# Interface edits in a nanobody designed against RelE

The target is the bacterial addiction module toxin RelE.

Target sequence: MKNFGKKQKNMPKIFWKNSVLRDIKNIDTKMQNSIRKIVENEIASNPNKGKPLKGFFNKCYSYRIGNYRIIYTAVHDGILILRVGHRKDVYRE

Starting nanobody, numbered sequentially: EVQLVESGGGLVQAGESLRLSCAASGSTSDIYAMGWYRQPPGKQREGVAAILITGSTTYAESVKGRFAISKANAKNTVYLQMNSLRPEDTAVYYCKVLKGFGLYWGQGTQVTVSS

Computed backbone of the complex, before any changes:
Amino acid sequence: MKNFGKKQKNMPKIFWKNSVLRDIKNIDTKMQNSIRKIVENEIASNPNKGKPLKGFFNKCYSYRIGNYRIIYTAVHDGILILRVGHRKDVYRE
Amino acid sequence: EVQLVESGGGLVQAGESLRLSCAASGSTSDIYAMGWYRQPPGKQREGVAAILITGSTTYAESVKGRFAISKANAKNTVYLQMNSLRPEDTAVYYCKVLKGFGLYWGQGTQVTVSS
Repeated sequence: MKNFGKKQKNMPKIFWKNSVLRDIKNIDTKMQNSIRKIVENEIASNPNKGKPLKGFFNKCYSYRIGNYRIIYTAVHDGILILRVGHRKDVYRE
Repeated sequence: EVQLVESGGGLVQAGESLRLSCAASGSTSDIYAMGWYRQPPGKQREGVAAILITGSTTYAESVKGRFAISKANAKNTVYLQMNSLRPEDTAVYYCKVLKGFGLYWGQGTQVTVSS
């Protein structure tokens, strides 16, 4: 994959919980790469691309990639990735 | 499994204050949001306040300036300070947490505000 080497100096930082990094390794390599690209190129540059969760936890966002979802929230200088998992697991109530 | 226990409810007069607590115990890893909902008599459950792992807060418009949510991370406990209480604040108040991909509720604590 070509390296998108152009970054704005004011691009939001990307923070990952350690548990998320471990869980991503259980996903096939092609999907892992897609998740990284989406986070770097779509979510980080425009955190509002995802959908807010329902109700009062609506400062958390969900972004869909195939059968997976990325849960994240804004922080002072970037975004924090909270969960990556299969779509059916994200909507338990 | 996470267990949630609310406390601090009761009967008070309009204008008085109460402080609710919700302690999370058991499986408390990966909690990234905690909050309070309430169910007034004969009405649907509605959101009151939430606080994220980042410290960011959200309030229902009807409670802004009167209620304050806070957390004690070391105790996995969220608090709701309720000031200037009104009769319309009468409800069962529920703790709710977002843990992993799940939403979990406490059993509720009754708050009754008499005029």

None of these binders has been made or assayed; all structures and outcomes are computed predictions.

## 1. Gly102Asn

Gly102Asn, in CDR3, is superior to the starting design by the score and is carried forward. Glycine has no stable partner, whereas asparagine rests against target Tyr91, so the added side chain probably helps by covering more aromatic surface.

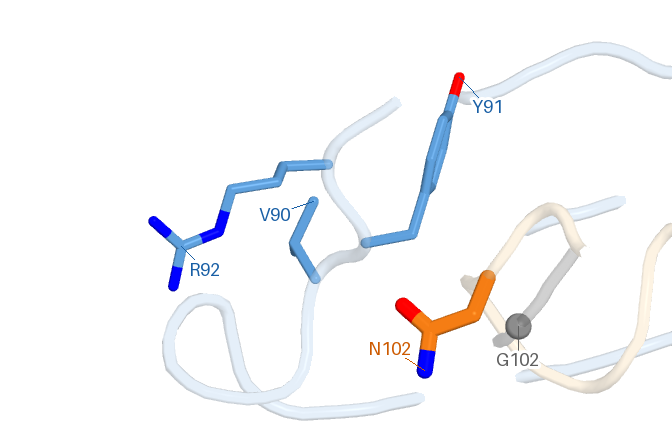
Gly102Asn, with the old residue in gray, the new in orange, and target Val90, Tyr91 and Arg92 in blue. Here and below, any dashes link polar atoms that lie close in one sampled model; the description keeps to bonds found in a majority of the models.

## 2. Leu52Val, Thr58Ser, Phe101Tyr

Combining Leu52Val and Thr58Ser in CDR2 with Phe101Tyr in CDR3 is far inferior to the best design so far. The shorter valine only grazes target Lys59 and Cys60, while serine retains target Phe56. Tyrosine hydrogen-bonds to the target's Gly85 backbone and meets Asp89, but loses Arg69 and Val90. Poorer packing at either 52 or 101 could be responsible.

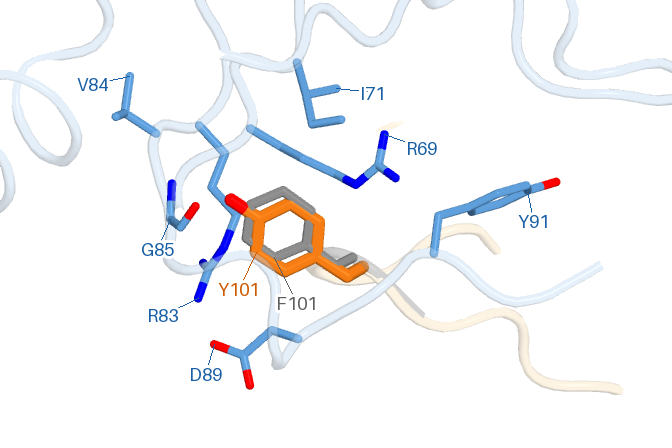
Phe101Tyr with target Arg69, Ile71, Arg83 and Gly85.

## 3. Asp30Asn, Ile53Trp

With Asp30Asn in CDR1 and Ile53Trp in CDR2, the variant is far inferior by the score. Previously, aspartate forms a salt bridge with target Arg83, and isoleucine brushes target Lys17 and Leu82. The edited nanobody cannot be placed reliably, so its contacts offer no explanation.

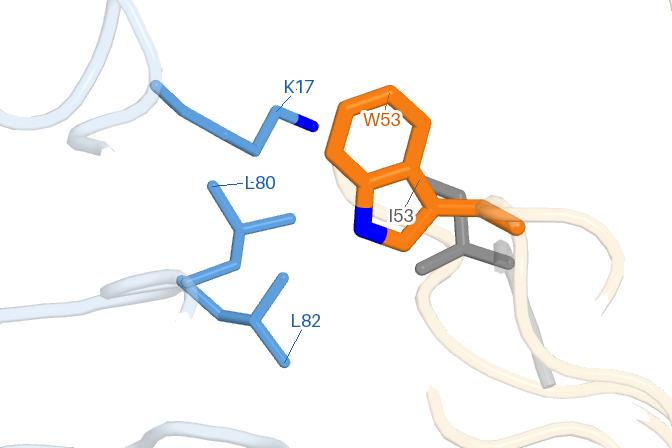
Ile53Trp with target Lys17, Leu80 and Leu82.

## 4. Leu52Ile, Leu103Tyr

Leu52Ile with the CDR3 edit Leu103Tyr leaves the score essentially unchanged and is not kept. Isoleucine adds target Thr73, and tyrosine, like leucine, lies against target Phe57. Losses elsewhere, including the salt bridge to target Arg83 and a hydrogen bond to target Lys59, may offset the gain.

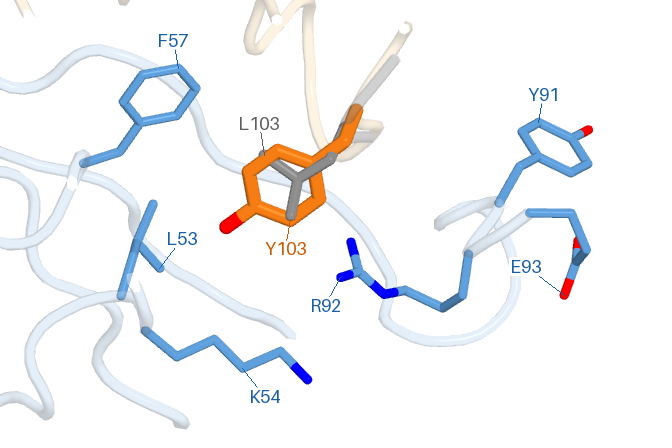
Leu103Tyr with target Phe57, Tyr91 and Glu93.

## 5. Asp30Asn, Tyr32Leu, Phe101Ile

The variant carrying Asp30Asn, Tyr32Leu and Phe101Ile is inferior by the score. Neutral asparagine touches target Arg83 without a salt bridge. In CDR1, leucine packs against target Ile71 and Leu82 but lacks tyrosine's hydrogen bond to the latter's backbone. Isoleucine keeps only target Arg69 and Ile71. Any of these losses could contribute.

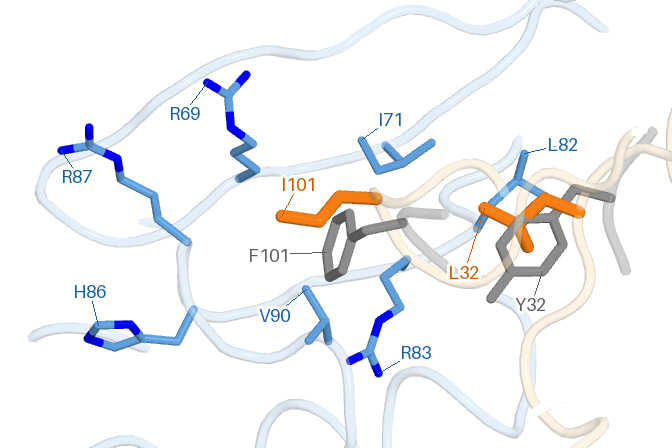
Phe101Ile and Tyr32Leu with target Arg69, Ile71, Leu82 and Arg83.

## 6. Ile53Trp

Ile53Trp alone is far inferior to the best design so far. Light contact with target Lys17 and Leu82 gives way to an uncertain binding position. This edit could therefore account for variant 3, perhaps because this version of the nanobody cannot accommodate the bulky indole.

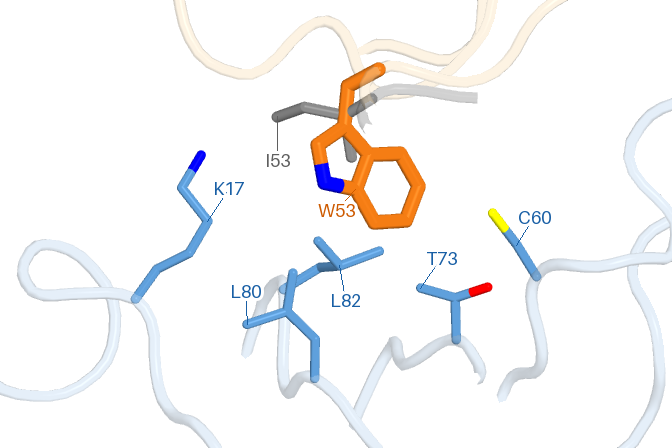
Ile53Trp with target Lys17, Thr73, Leu80 and Leu82.

## 7. Phe101Ile

On its own, Phe101Ile proves far inferior by the score. Isoleucine keeps the target's Ile71 and Arg83 and adds Asp89, but loses Arg69, Gly85 and Val90. A flat ring apparently spans this patch better than a smaller, branched side chain.

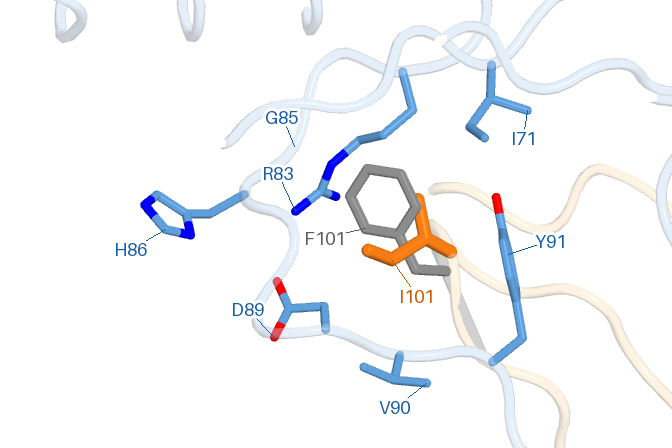
Phe101Ile with target Ile71, Arg83, Gly85 and Val90.

## 8. Tyr32Leu, Leu103Tyr

Together, Tyr32Leu and Leu103Tyr are superior by the score, and both are retained. Leucine stays against the target's Lys17 and Leu82, giving up Arg83 and the backbone hydrogen bond. The new tyrosine extends beyond target Phe57 to Tyr91 and Glu93, and binder Phe101 gains target Val84. Broader aromatic packing may explain the improvement, although neither edit is isolated.

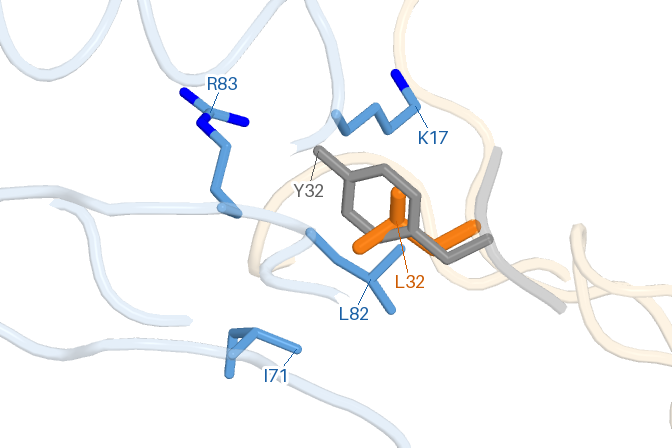
Tyr32Leu with target Lys17, Ile71, Leu82 and Arg83.

## 9. Leu52Val, Phe101Tyr

Pairing Leu52Val with Phe101Tyr is inferior to the best design so far. Valine loses target Lys59. Tyrosine hydrogen-bonds to the target backbone at Arg69 and Gly85, but leaves Val84, Asp89, Val90 and Tyr91. The new polar bonds seem not to repay the packing lost at the two sites.

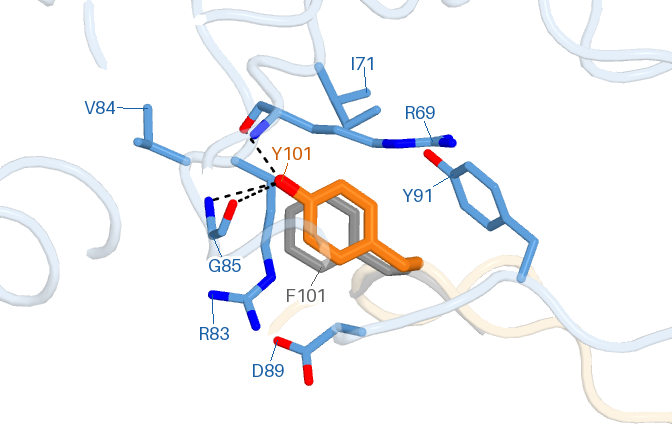
Phe101Tyr with target Arg69, Val84, Gly85 and Tyr91.

## 10. Ala50Val, Leu52Ile, Tyr103Asn

Ala50Val, Leu52Ile and Tyr103Asn yield a far inferior score. In CDR2, valine keeps target Phe56 and Phe57, while isoleucine trades target Lys59 for Thr73. Asparagine retains target Glu93 but loses Phe57 and Tyr91, and binder Tyr37 loses its hydrogen bond to the target's Phe56 backbone. Removing the ring at 103 is a plausible cause, though not a proven one.

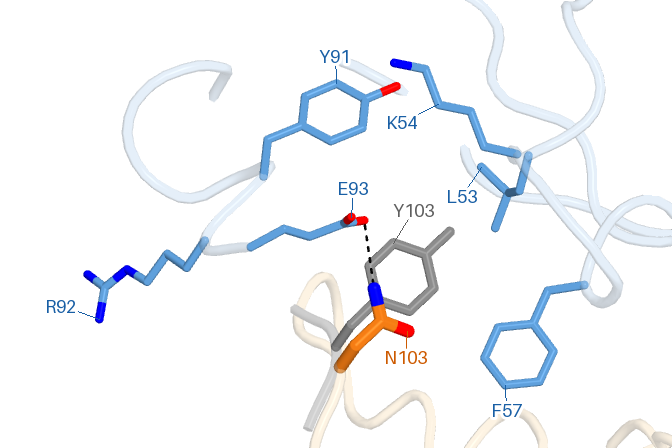
Tyr103Asn with target Phe57, Tyr91 and Glu93.

## 11. Val97Lys, Phe101Asp, Tyr103Trp

The CDR3 edits Val97Lys, Phe101Asp and Tyr103Trp are jointly far inferior by the score. No dependable complex emerges. Beforehand, valine skims target Phe57 and both rings pack against largely nonpolar surface, so introducing charges here is probably costly.

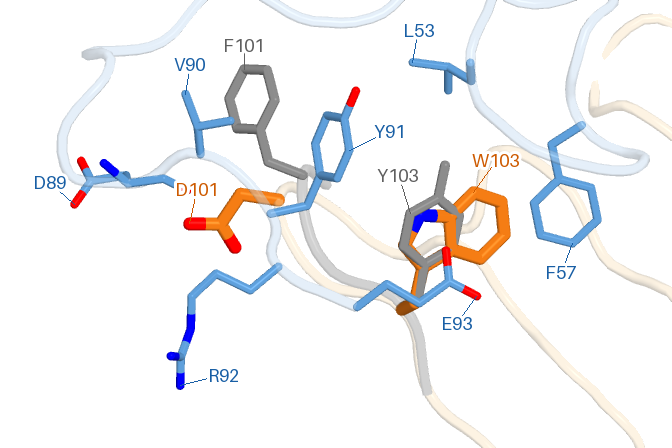
Phe101Asp and Tyr103Trp, overlaid on the earlier design's pose, with target Phe57, Asp89, Val90 and Tyr91.

## 12. Thr58Arg

Thr58Arg scores about level with the best design so far and is not adopted. Arginine preserves threonine's contact with target Phe56 and adds a hydrogen bond to target Asn58. That bond may merely replace one to water.

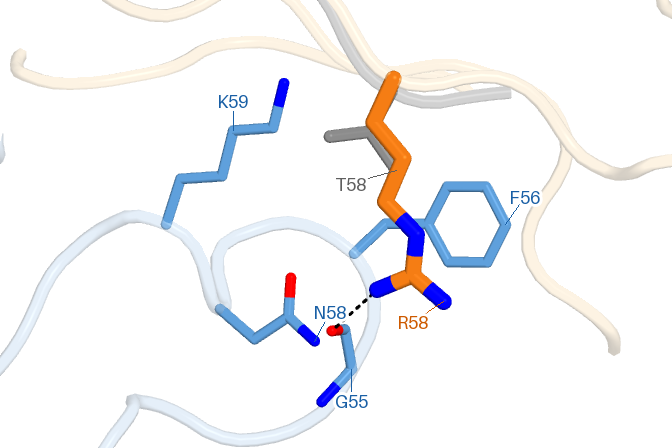
Thr58Arg with target Phe56, Asn58 and Lys59.

## 13. Asp30His

Asp30His makes little difference to the score, so aspartate stays. Salt bridges with target Lys17 and Arg83 give way to simple packing against Arg83. Either the charge matters little, or new contacts elsewhere, such as binder Leu98 with target Leu53, compensate.

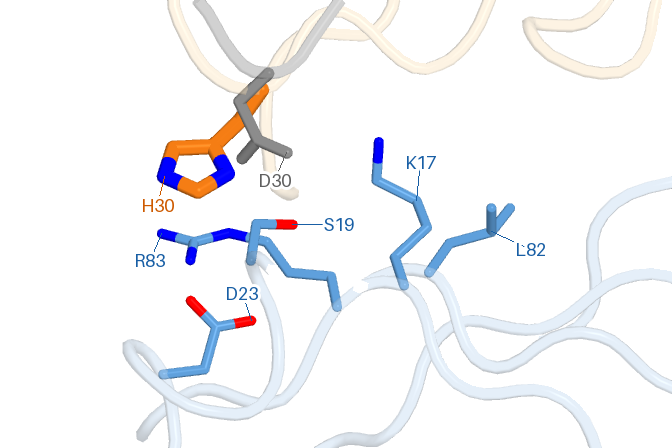
Asp30His with target Lys17, Leu82 and Arg83.

## 14. Leu32Ala, Thr58Val

By the score, Leu32Ala with Thr58Val is inferior. Alanine keeps target Leu82 but no longer reaches Lys17, while valine keeps target Phe56 and adds Lys59. The smaller nonpolar surface at 32 is the likelier cause, although the edits are not separated.

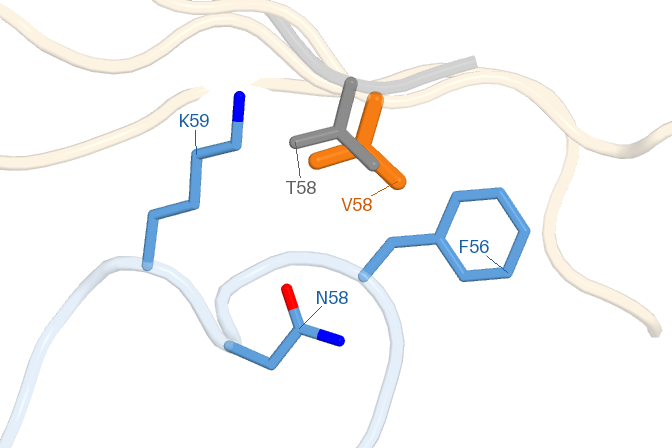
Thr58Val with target Phe56, Asn58 and Lys59.

## 15. Asp30Asn, Leu52Ile, Gly100Ser

The variant with Asp30Asn, Leu52Ile and Gly100Ser is superior by the score and becomes the best design so far. Asparagine gives up the salt bridges but still touches target Arg83, and isoleucine adds target Thr73. In CDR3, serine hydrogen-bonds to that same arginine, which glycine hardly reaches. Binder Leu32 and Ile53 also gain nonpolar contacts, so the benefit may be shared.

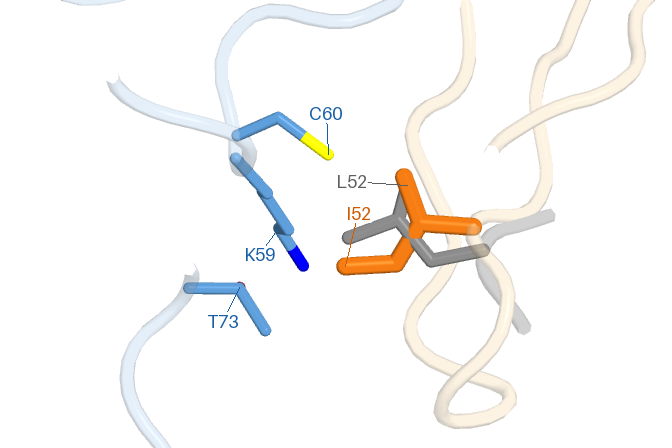
Leu52Ile with target Lys59, Cys60 and Thr73.

## 16. Ile53Trp, Ser56Ala

Ile53Trp and Ser56Ala, both in CDR2, give a comparable score and are not kept. Tryptophan adds target Leu80 to Lys17 and Leu82. Alanine settles against target Lys59, while binder Thr57 loses its backbone hydrogen bond to that lysine. The contrast with variant 6 suggests that tolerance of tryptophan depends on the surrounding binder residues.

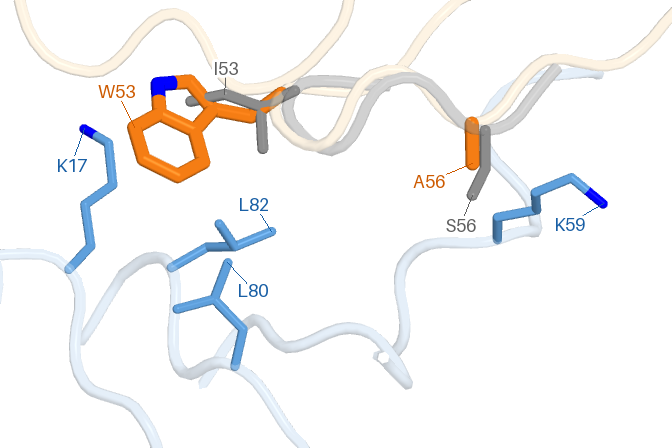
Ile53Trp and Ser56Ala with target Lys17, Lys59, Leu80 and Leu82.

## 17. Ala33Tyr, Ile52Thr, Lys96Trp

Introducing Ala33Tyr, Ile52Thr and Lys96Trp, one in each CDR, makes the design far inferior by the score. Its position on the target is unresolved. Binder Ala33 and Lys96 both adjoin target Phe57 beforehand, so two large rings may crowd that site, while threonine makes position 52 more polar.

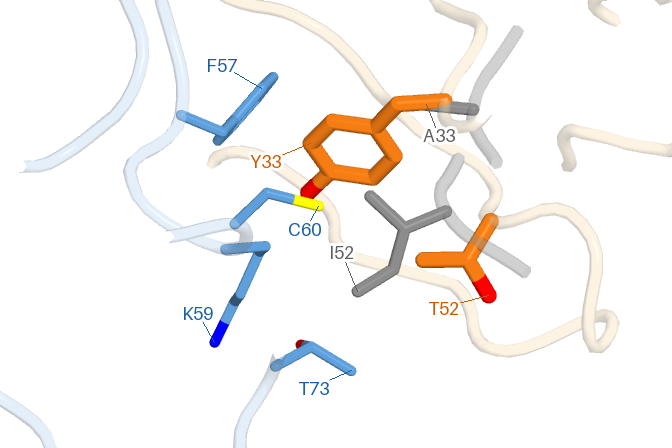
Ala33Tyr and Ile52Thr with target Phe57, Lys59, Cys60 and Thr73.

## 18. Ile53Trp, Gly55Asp

Ile53Trp with Gly55Asp roughly ties the best design so far and is set aside. Tryptophan again reaches target Leu80, and CDR2 position 55 has no lasting contact before or after. Binder Ser56 regains a hydrogen bond to target Lys59 as binder Ser100 loses packing against target Arg83, changes that may cancel.

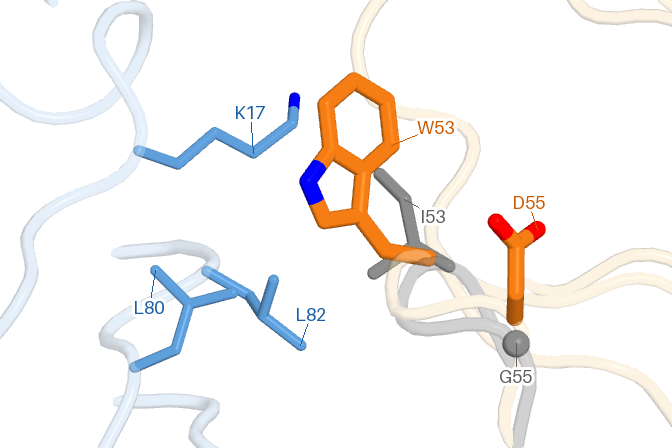
Ile53Trp and Gly55Asp with target Lys17, Leu80 and Leu82.

## The final design and what RelE favors

Variant 15 is the best overall, far superior to the start by the score, with a confidently predicted interface. It carries Asp30Asn, Tyr32Leu, Leu52Ile, Gly100Ser, Gly102Asn and Leu103Tyr.

Final sequence: EVQLVESGGGLVQAGESLRLSCAASGSTSNILAMGWYRQPPGKQREGVAAIIITGSTTYAESVKGRFAISKANAKNTVYLQMNSLRPEDTAVYYCKVLKSFNYYWGQGTQVTVSS

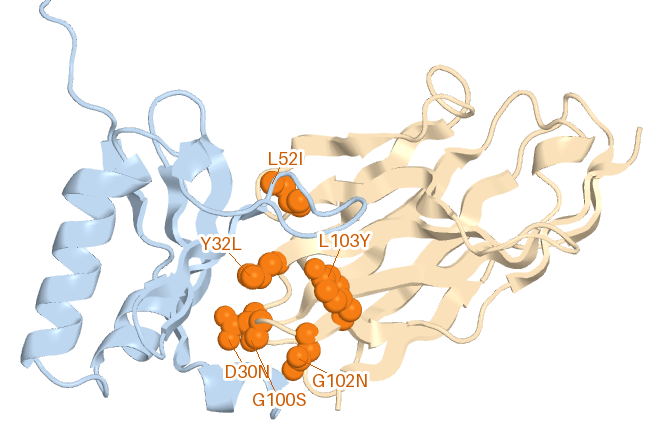
The final complex, with the target pale blue, the binder pale orange and side chains that differ from the start as orange spheres.

The predictions favor covering two target patches. The first, Phe56 and Phe57, is enclosed by binder Ala33, Ala50, Thr58, Ala60, Lys96, Leu98 and Tyr103, with framework Tyr37 hydrogen-bonding to the target backbone. The second, around target Ile71, Leu82 and Arg83, favors phenylalanine at binder position 101, and suits leucine at 32 and a small hydrogen-bonding serine at 100. Isoleucine at 52 reaches target Lys59, Cys60 and Thr73, and asparagine is preferred to glycine at 102.

Negative charge at binder position 30 appears dispensable, and an extra hydrogen bond from 58 brings no predicted gain. Every variant replacing Phe101 is inferior, and those with tryptophan at 53 are neutral at best. On the less direct evidence of combined edits, the predictions also favor avoiding alanine at 32, valine at 52, asparagine at 103, and bulky rings at 33 and 96.